# Editing a nanobody against a MerR-type helix-turn-helix domain

The target is an HTH merR-type domain-containing protein from unclassified Candidatus Dependentiae, possibly just one domain of it.

Target sequence: MAQWLIKEISDLTKVSVRMLHHYDKLGLLKPSVRASNNYRYYSEQDLAKLQQIIALKFFGFGLGQIKNILQKN

Starting nanobody (numbered sequentially, not by an antibody scheme): QVQLVESGGGLVQAGGSLRLSCAASGRTSSFLAMGWFRQAPGKEREFVAVVYYINGRTDYAHSVKGRFTISRDNAKNTVYLQMNSLKPEDTAVYYCAVATPFTEGSDYAYWGQGTQVTVSS

Folding the sequences together gives this model.
Amino acid sequence: MAQWLIKEISDLTKVSVRMLHHYDKLGLLKPSVRASNNYRYYSEQDLAKLQQIIALKFFGFGLGQIKNILQKN
Amino acid sequence: QVQLVESGGGLVQAGGSLRLSCAASGRTSSFLAMGWFRQAPGKEREFVAVVYYINGRTDYAHSVKGRFTISRDNAKNTVYLQMNSLKPEDTAVYYCAVATPFTEGSDYAYWGQGTQVTVSS
Repeated sequence: MAQWLIKEISDLTKVSVRMLHHYDKLGLLKPSVRASNNYRYYSEQDLAKLQQIIALKFFGFGLGQIKNILQKN
Repeated sequence: QVQLVESGGGLVQAGGSLRLSCAASGRTSSFLAMGWFRQAPGKEREFVAVVYYINGRTDYAHSVKGRFTISRDNAKNTVYLQMNSLKPEDTAVYYCAVATPFTEGSDYAYWGQGTQVTVSS
């Protein structure tokens, strides 16, 4: 299954590493795969969730609203 | 590339109904969300309604909840906006928009040209 380090998913999605760290701090999106103490990876499911976040931001939702929308189901 | 074509706009009396359609063509295989915005003269474009493709969930601006319904066709290339109990305040150009996955050389979002809705008192 495909997995990405933070820089790789940042390059793929054009979401900055800083913004991805912010999503992690907020509990909105975390890299869900751990290979070792120093490395975390985003899974295919994490990428799909990130793309949903991008779509919701495009439609004008704030990050708090997005977190609530994605967590209710 | 994705192209969006809106239709169904027009002049209607207050209390009436209209149904807008937005047909997507081109690279349509992986839409994330599709929806409607509107812009009245001298105002900023505002969100109206959205449907999310992963789970079919819908969301609406507070001002249209209970009056407007967004839906999509079985092929998921067309979205509709059923607008009931229309008010003069609903007068605007209505724009269709789609959010897509970022892929090589593509944009995250595409916009239609807009369709005018005019609600007379």

Nothing here is measured in a lab: every structure and every outcome is a computed prediction.

Step 1. The first template, meaning the best design so far, is the starting nanobody, and the edits are A33K/G35E. Both sit in CDR1, where A33 packs against target F59 and G35 grazes it. The variant's predicted affinity comes out behind the template's. The model finds no reliable pose, perhaps because two long, charged side chains suit an aromatic surface poorly. The template stays.

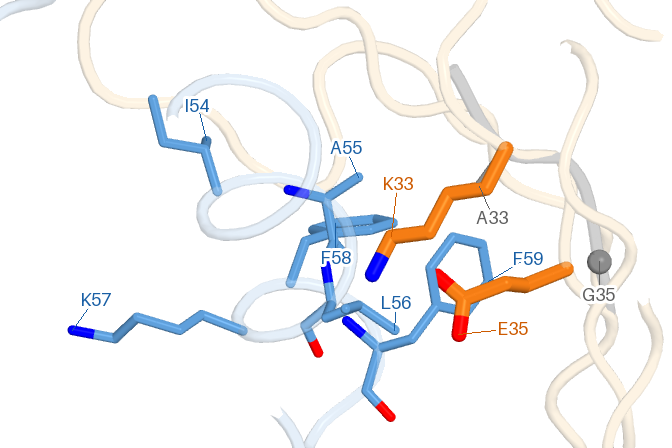
A33K/G35E laid onto the earlier pose near target F58 and F59, with old side chains gray, new ones orange and target residues blue. Each close-up shows one of several predicted models, with close polar atoms joined by dashes; the text goes by what most predictions agree on, which may be fewer bonds.

Step 2. G35S/Y52T/A97I spans all three CDRs. G35 skims target F59, Y52 rests on target L56, and A97 lies against target F58. The predicted direction for binding is downward, and the edits are dropped. No dependable pose emerges. Losing the tyrosine ring or crowding F58 with isoleucine could each be responsible.

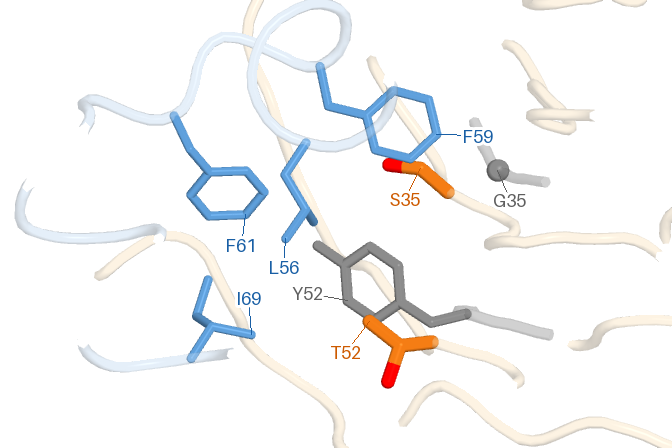
Y52T and G35S with target L56, F59, F61 and I69.

Step 3. A97S/V98I/A99L rewrites three consecutive CDR3 residues. A97 packs against target F58, V98 only brushes it, and A99 meets target A55. These edits probably leave the binder holding the target less tightly, according to the prediction. The pose is uncertain, so it is only a guess that the larger side chains lack room. The template is unchanged.

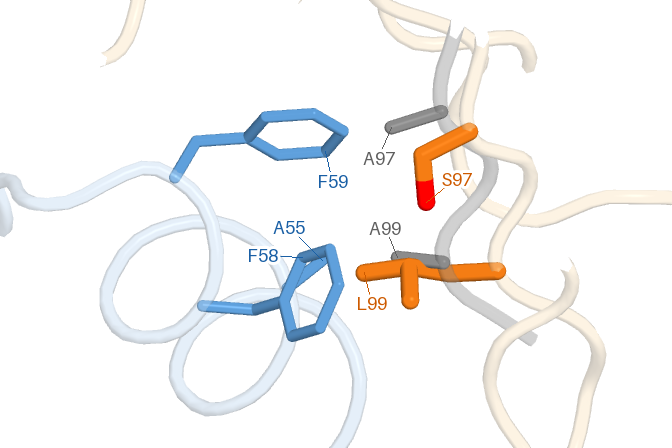
A99L and A97S with target A55, F58 and F59.

Step 4. Y108R changes a CDR3 tyrosine that hydrogen-bonds to the backbone of target T13 and packs against target T13 and I54. Its predicted affinity comes out ahead, and it becomes the template. The binder shifts, placing R108 against target F58. Binder L32, F37 and Y52 gain contacts with target F58, F61 and Q52 respectively, while binder F47 and V50 leave target F59 and binder I54 leaves Q52. The benefit may come from this reseating more than from arginine's charge.

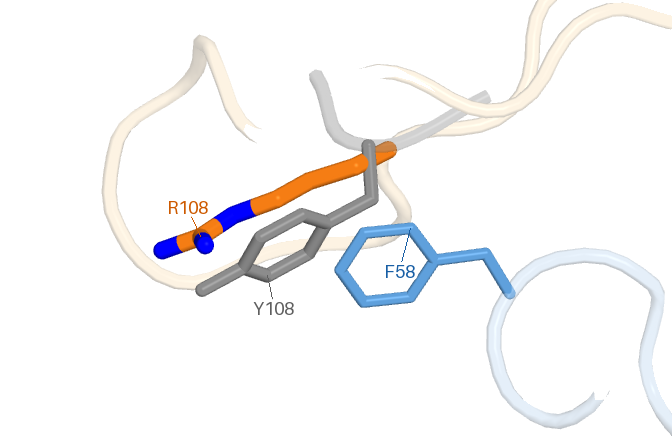
Y108R beside target F58, with the old binder laid onto the new pose.

Step 5. Next comes D59M/T100Y. In CDR2, D59 now touches target I69 and hydrogen-bonds to target N73, while T100 in CDR3 grazes target F58. Predicted binding heads sharply downward, so the template stays. The model cannot place this variant with confidence. Methionine cannot make aspartate's hydrogen bond, and tyrosine adds considerable bulk, but their effects cannot be separated.

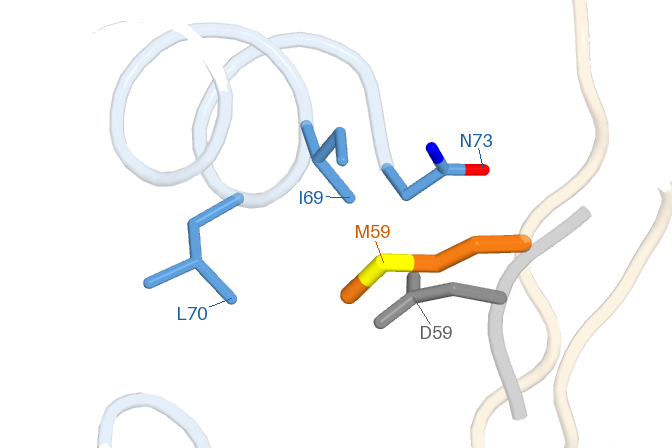
D59M with target I69, L70 and N73.

Step 6. A99D alters a CDR3 alanine nestled among target A55, F58 and F59. The edit is expected to leave the binder attached far less tightly, and it is not kept. No trustworthy pose results. As this template sits, the carboxylate would probably be buried among nonpolar groups, giving up its water without gaining a partner.

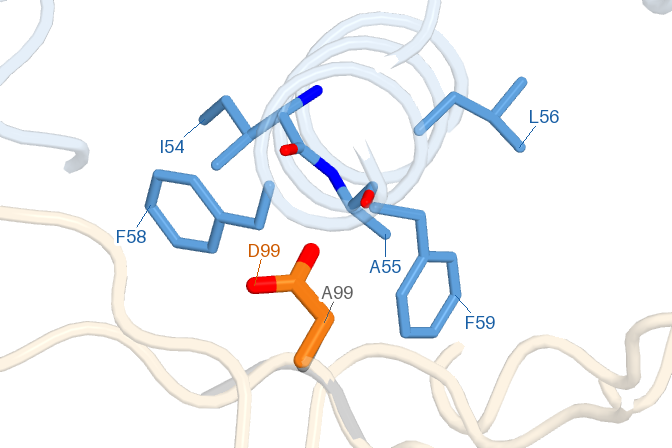
A99D laid onto the earlier pose near target A55, F58 and F59.

Step 7. A109E replaces another CDR3 alanine, which packs against target F58. In predicted affinity, the variant falls behind the template and is set aside. E109 still touches F58, but the binder moves: its F47 and V50 return to target F59, while its L32, F37 and Y52 lose the contacts gained in step 4. A charged side chain is probably an awkward neighbor for this ring.

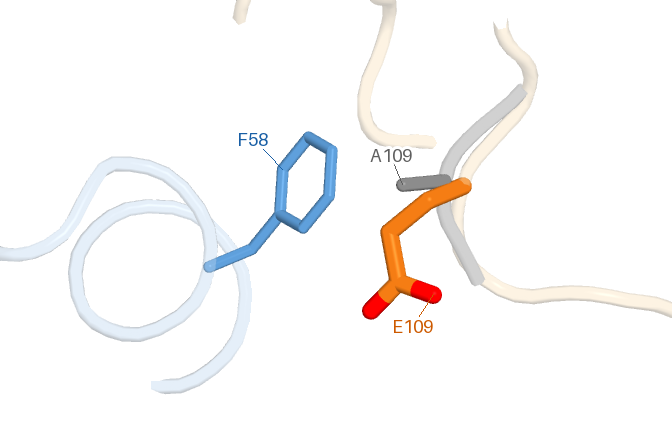
A109E beside target F58, with the old binder laid onto the new pose.

Step 8. R57W/D59Y puts two aromatics in CDR2. R57 hydrogen-bonds to the backbone of target I69 and L70 and packs against target L70 and N73, while D59 touches I69 and hydrogen-bonds to N73. The computed effect on binding is downward, and the template holds. In a shifted pose, W57 lies against target I69 and K72, and Y59 against target F61 and I69. The new packing apparently fails to repay the lost hydrogen bonds and the displacement.

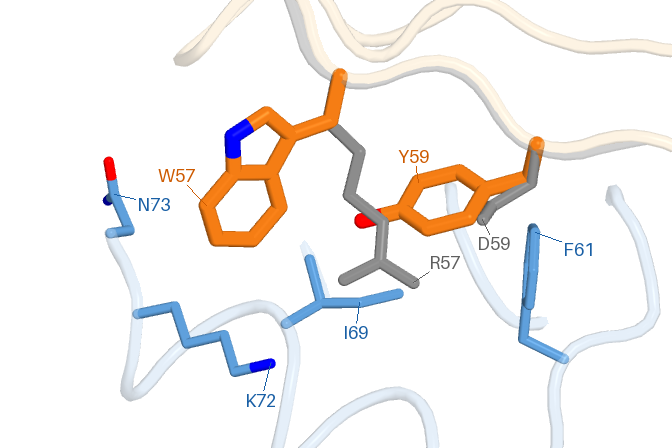
R57W/D59Y with target F61, I69, K72 and N73, the old binder laid onto the new pose.

Step 9. Y52W/R108K makes two substitutions within chemical families. Y52 in CDR2 rests on target Q52 and L56, and R108 in CDR3 on target F58. The pair probably leaves the binder gripping much less tightly in the model, and it is discarded. There is no credible pose to inspect. Tryptophan may be too large here, although the lysine could also contribute.

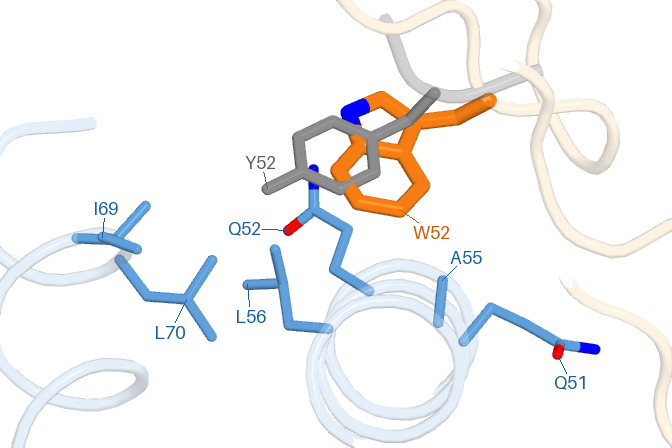
Y52W with target Q52, L56, I69 and L70.

Step 10. R57S/E104V/R108Q removes three charges. R57 in CDR2 bonds to the backbone of target I69 and L70; in CDR3, E104 has no lasting target contact and R108 touches target F58. Predicted affinity comes out about even, so the template stays. S57 hydrogen-bonds to target Q52 while binder N55 stops doing so, Q108 keeps the F58 contact, and V104 remains free. Neither arginine seems indispensable, though gains and losses may be cancelling.

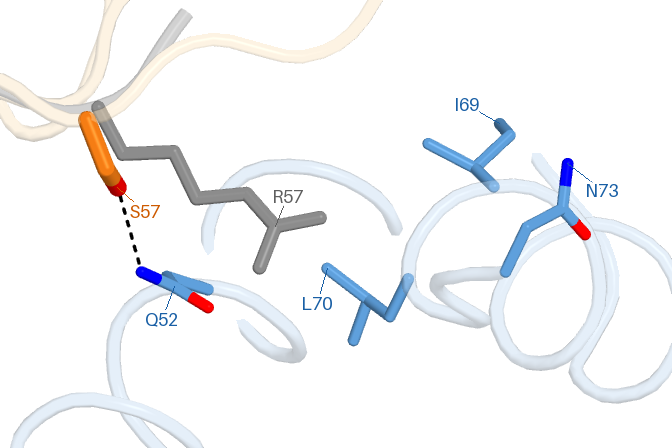
R57S with target Q52, I69, L70 and N73.

Step 11. P101V changes a CDR3 proline that makes only glancing contact with target F58. Predicted binding moves upward, and the edit joins the template. V101 packs properly against F58, with no other contact changes evident. The branched, nonpolar side chain probably covers the ring better, and removing proline's backbone constraint may help the loop settle.

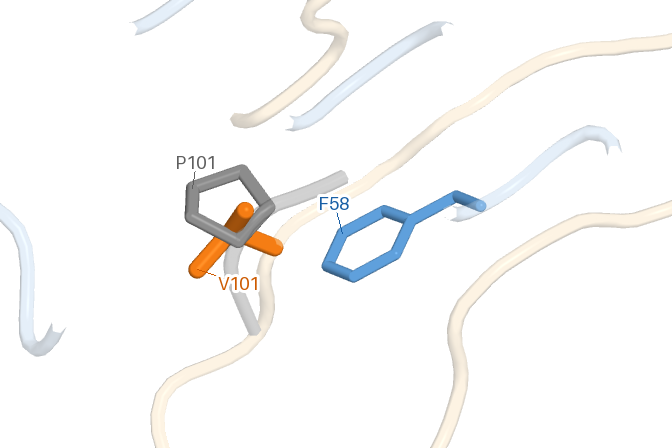
P101V beside target F58.

Step 12. I54H/T100Y/R108L edits CDR2 and CDR3. Binder I54 packs against target A48 and Q51, while T100 and R108 now merely brush target F58. The binder is expected to hold far less tightly, and the edits are dropped. H54 keeps both contacts and adds a hydrogen bond to Q51, Y100 still only brushes F58, and L108 loses touch. Binder Y52, N55 and R57 lose contacts with target L56, Q52 and L70 respectively, which may outweigh the new bond.

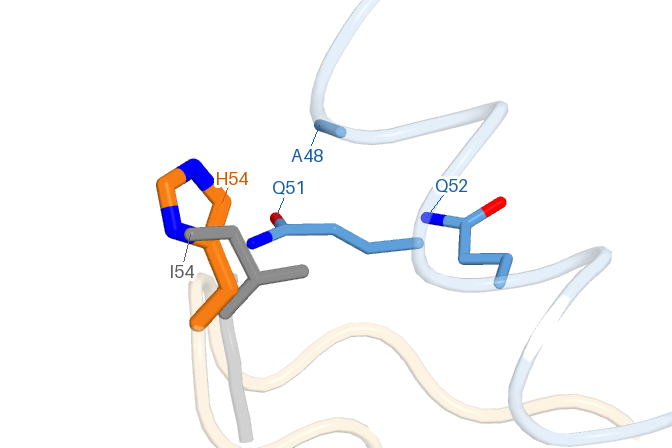
I54H with target A48, Q51 and Q52.

Step 13. The edits are A33V/I54K/R57H. In CDR1, A33 touches target F59; in CDR2, I54 meets target A48 and Q51, and R57 bonds to the backbone of target I69, L70 and K72. Predicted affinity comes out far behind that of the template, which stays. The pose shifts, and although V33 keeps F59, K54 has no stable contact and H57 only grazes target K72 and N73. Loosening two CDR2 contacts at once is a plausible cause.

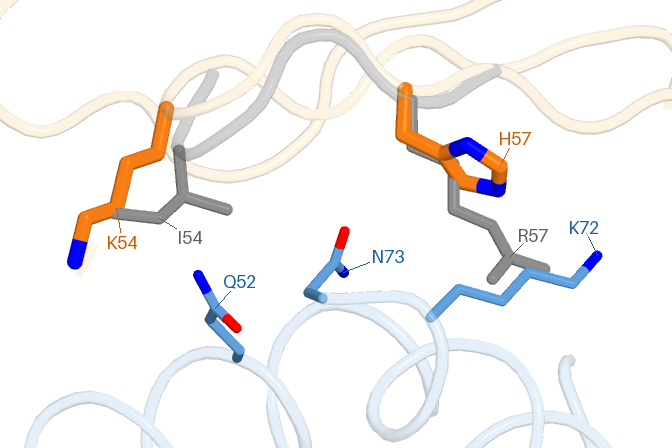
R57H and I54K with target Q52, K72 and N73, the old binder laid onto the new pose.

Step 14. L32D/N55S changes L32 in CDR1, which packs against target I54, A55 and F58, and N55 in CDR2, which hydrogen-bonds to target Q52. The predicted direction is downward, and neither edit is kept. S55 preserves the bond, whereas D32 trades the hydrophobic patch for packing and a backbone hydrogen bond with target Q51. Binder V101 gains contacts nearby, but probably cannot make up for the leucine.

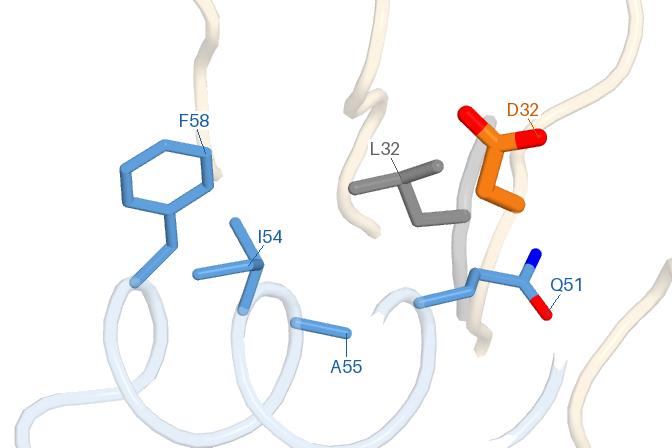
L32D with target Q51, I54, A55 and F58.

Step 15. L32M/A99L/R108W introduces three hydrophobic side chains. L32 in CDR1 covers target I54, A55 and F58; in CDR3, A99 meets target A55, F58 and F59, and R108 skims F58. The model suggests a much looser hold, so the template remains. No reliable pose is found. A99L also appears in step 3, hinting at too little room for leucine, though it is never tested alone.

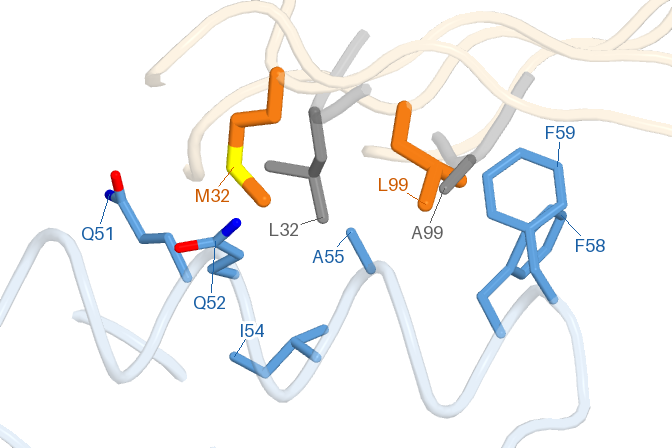
A99L and L32M with target I54, A55, F58 and F59.

Step 16. L32W/R57Y places aromatics in CDR1 and CDR2. L32 lies on target I54, A55 and F58, and R57 bonds to the backbone of target I69, L70 and K72. Predicted affinity trails the template's by a wide margin, and the pair is dropped. The pose is unresolved. Tryptophan may overfill the leucine's space, and tyrosine cannot reproduce arginine's multiple hydrogen bonds.

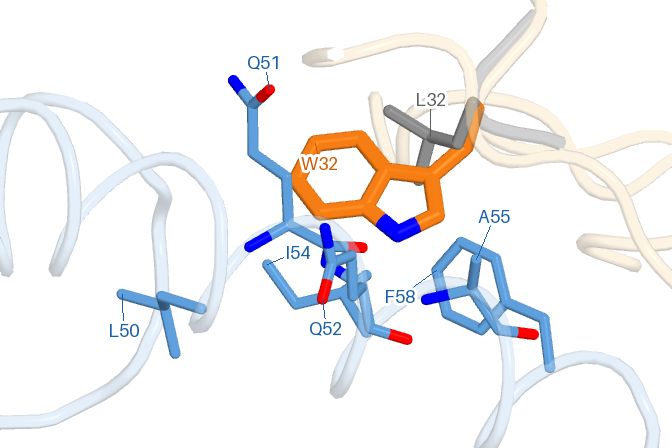
L32W laid onto the earlier pose near target I54, A55 and F58.

Step 17. V50Y/I54L changes two CDR2 residues. V50 lightly touches target F59, and binder I54 packs against target A48 and Q51. Computed binding goes steeply downward, leaving the template as it is. The model settles on no convincing pose. Tyrosine's added bulk is the likelier problem, since leucine resembles isoleucine, but neither edit is isolated.

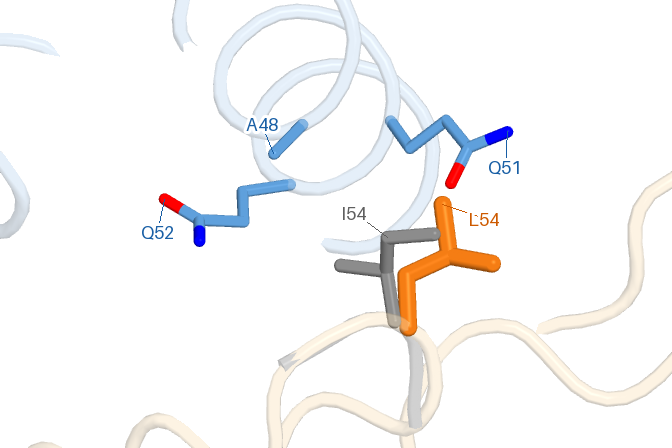
I54L laid onto the earlier pose near target A48, Q51 and Q52.

Step 18. In I54W/A99D/S106R, binder I54 in CDR2 starts against target A48 and Q51. In CDR3, A99 sits among target A55, F58 and F59, and S106 has no lasting contact. These edits probably leave the binder holding more tightly, as modelled, and all enter the template. The pose shifts: W54 spreads over target Q52, L56 and L70, binder F47 and V50 regain target F59, and R106 stays free. D99 touches A55 and F58 but not F59. The new seating may accommodate the aspartate that fares badly in step 6, although no single edit can take the credit.

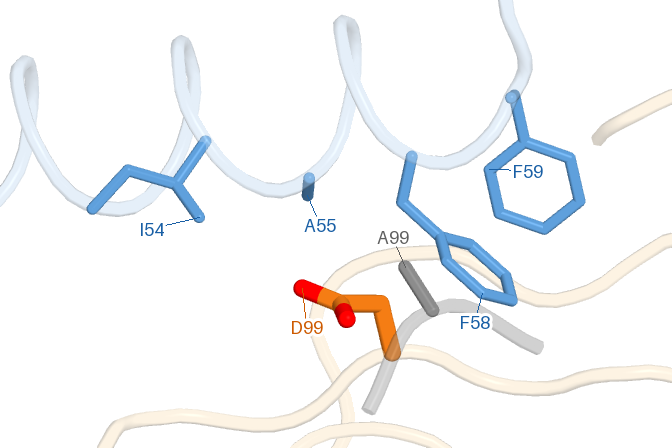
A99D with target I54, A55, F58 and F59.

Step 19. M34V/R108V changes M34 in CDR1, which grazes target F59, and R108 in CDR3, which now hydrogen-bonds to target Q51 and packs against target I54. The variant's predicted affinity comes out ahead, and it becomes the template. V34 still only grazes F59, and V108 has no stable contact. Binder V101 and G105 now engage target Q51, binder R106 reaches target K14, and D99 leaves target F58. The valines' own contacts do not explain the gain, which may reflect a rearranged CDR3.

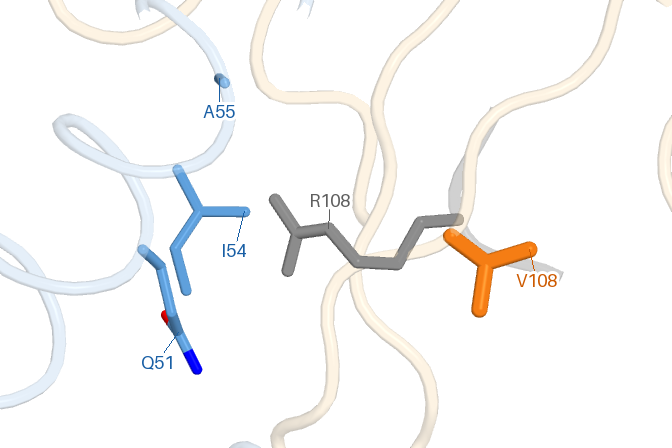
R108V with target Q51, I54 and A55.

The best design overall is the step 19 variant, carrying M34V/I54W/A99D/P101V/S106R/Y108V relative to the start. It is predicted to bind far better than the starting nanobody, with a confidently modelled interface.

Final sequence: QVQLVESGGGLVQAGGSLRLSCAASGRTSSFLAVGWFRQAPGKEREFVAVVYYWNGRTDYAHSVKGRFTISRDNAKNTVYLQMNSLKPEDTAVYYCAVDTVFTEGRDVAYWGQGTQVTVSS

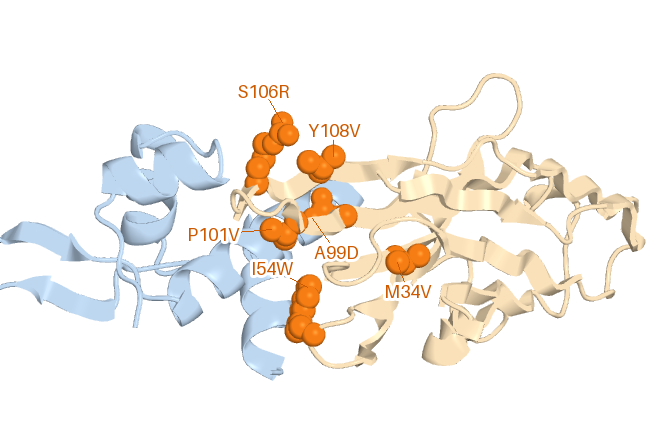
The final complex, with the target pale blue, the binder pale orange and side chains that differ from the start as orange spheres.

The predictions favor nonpolar cover for target F58, F59 and F61. Binder A97, A109 and framework W111 meet F58. A33, V50 and framework F37 and F47 meet F59, while F47, V50 and D59 reach F61. Small side chains look preferable at binder positions 33, 35, 50, 97 and 109, where every variant with added bulk or charge scores worse, mostly in combined edits.

Along the target helix from Q51 to L56, the predictions favor leucine at binder position 32, valine at 101 and aromatics at 52 and 54, with Y52 and W54 sharing target L56. Polar contacts complete the interface: the backbone of binder G105 bonds to target Q51, D107 to the backbone of target A55, and R57 to the backbone of target K72, despite their like charges. Position 108 needs no direct contact.

The predictions argue against crowding the target's phenylalanines, swapping binder L32 for a charged or bulky residue, or loosening several CDR2 contacts together. They favor aspartate at binder position 99 only alongside other edits and a shifted pose, so each side chain is best judged in the template that will carry it.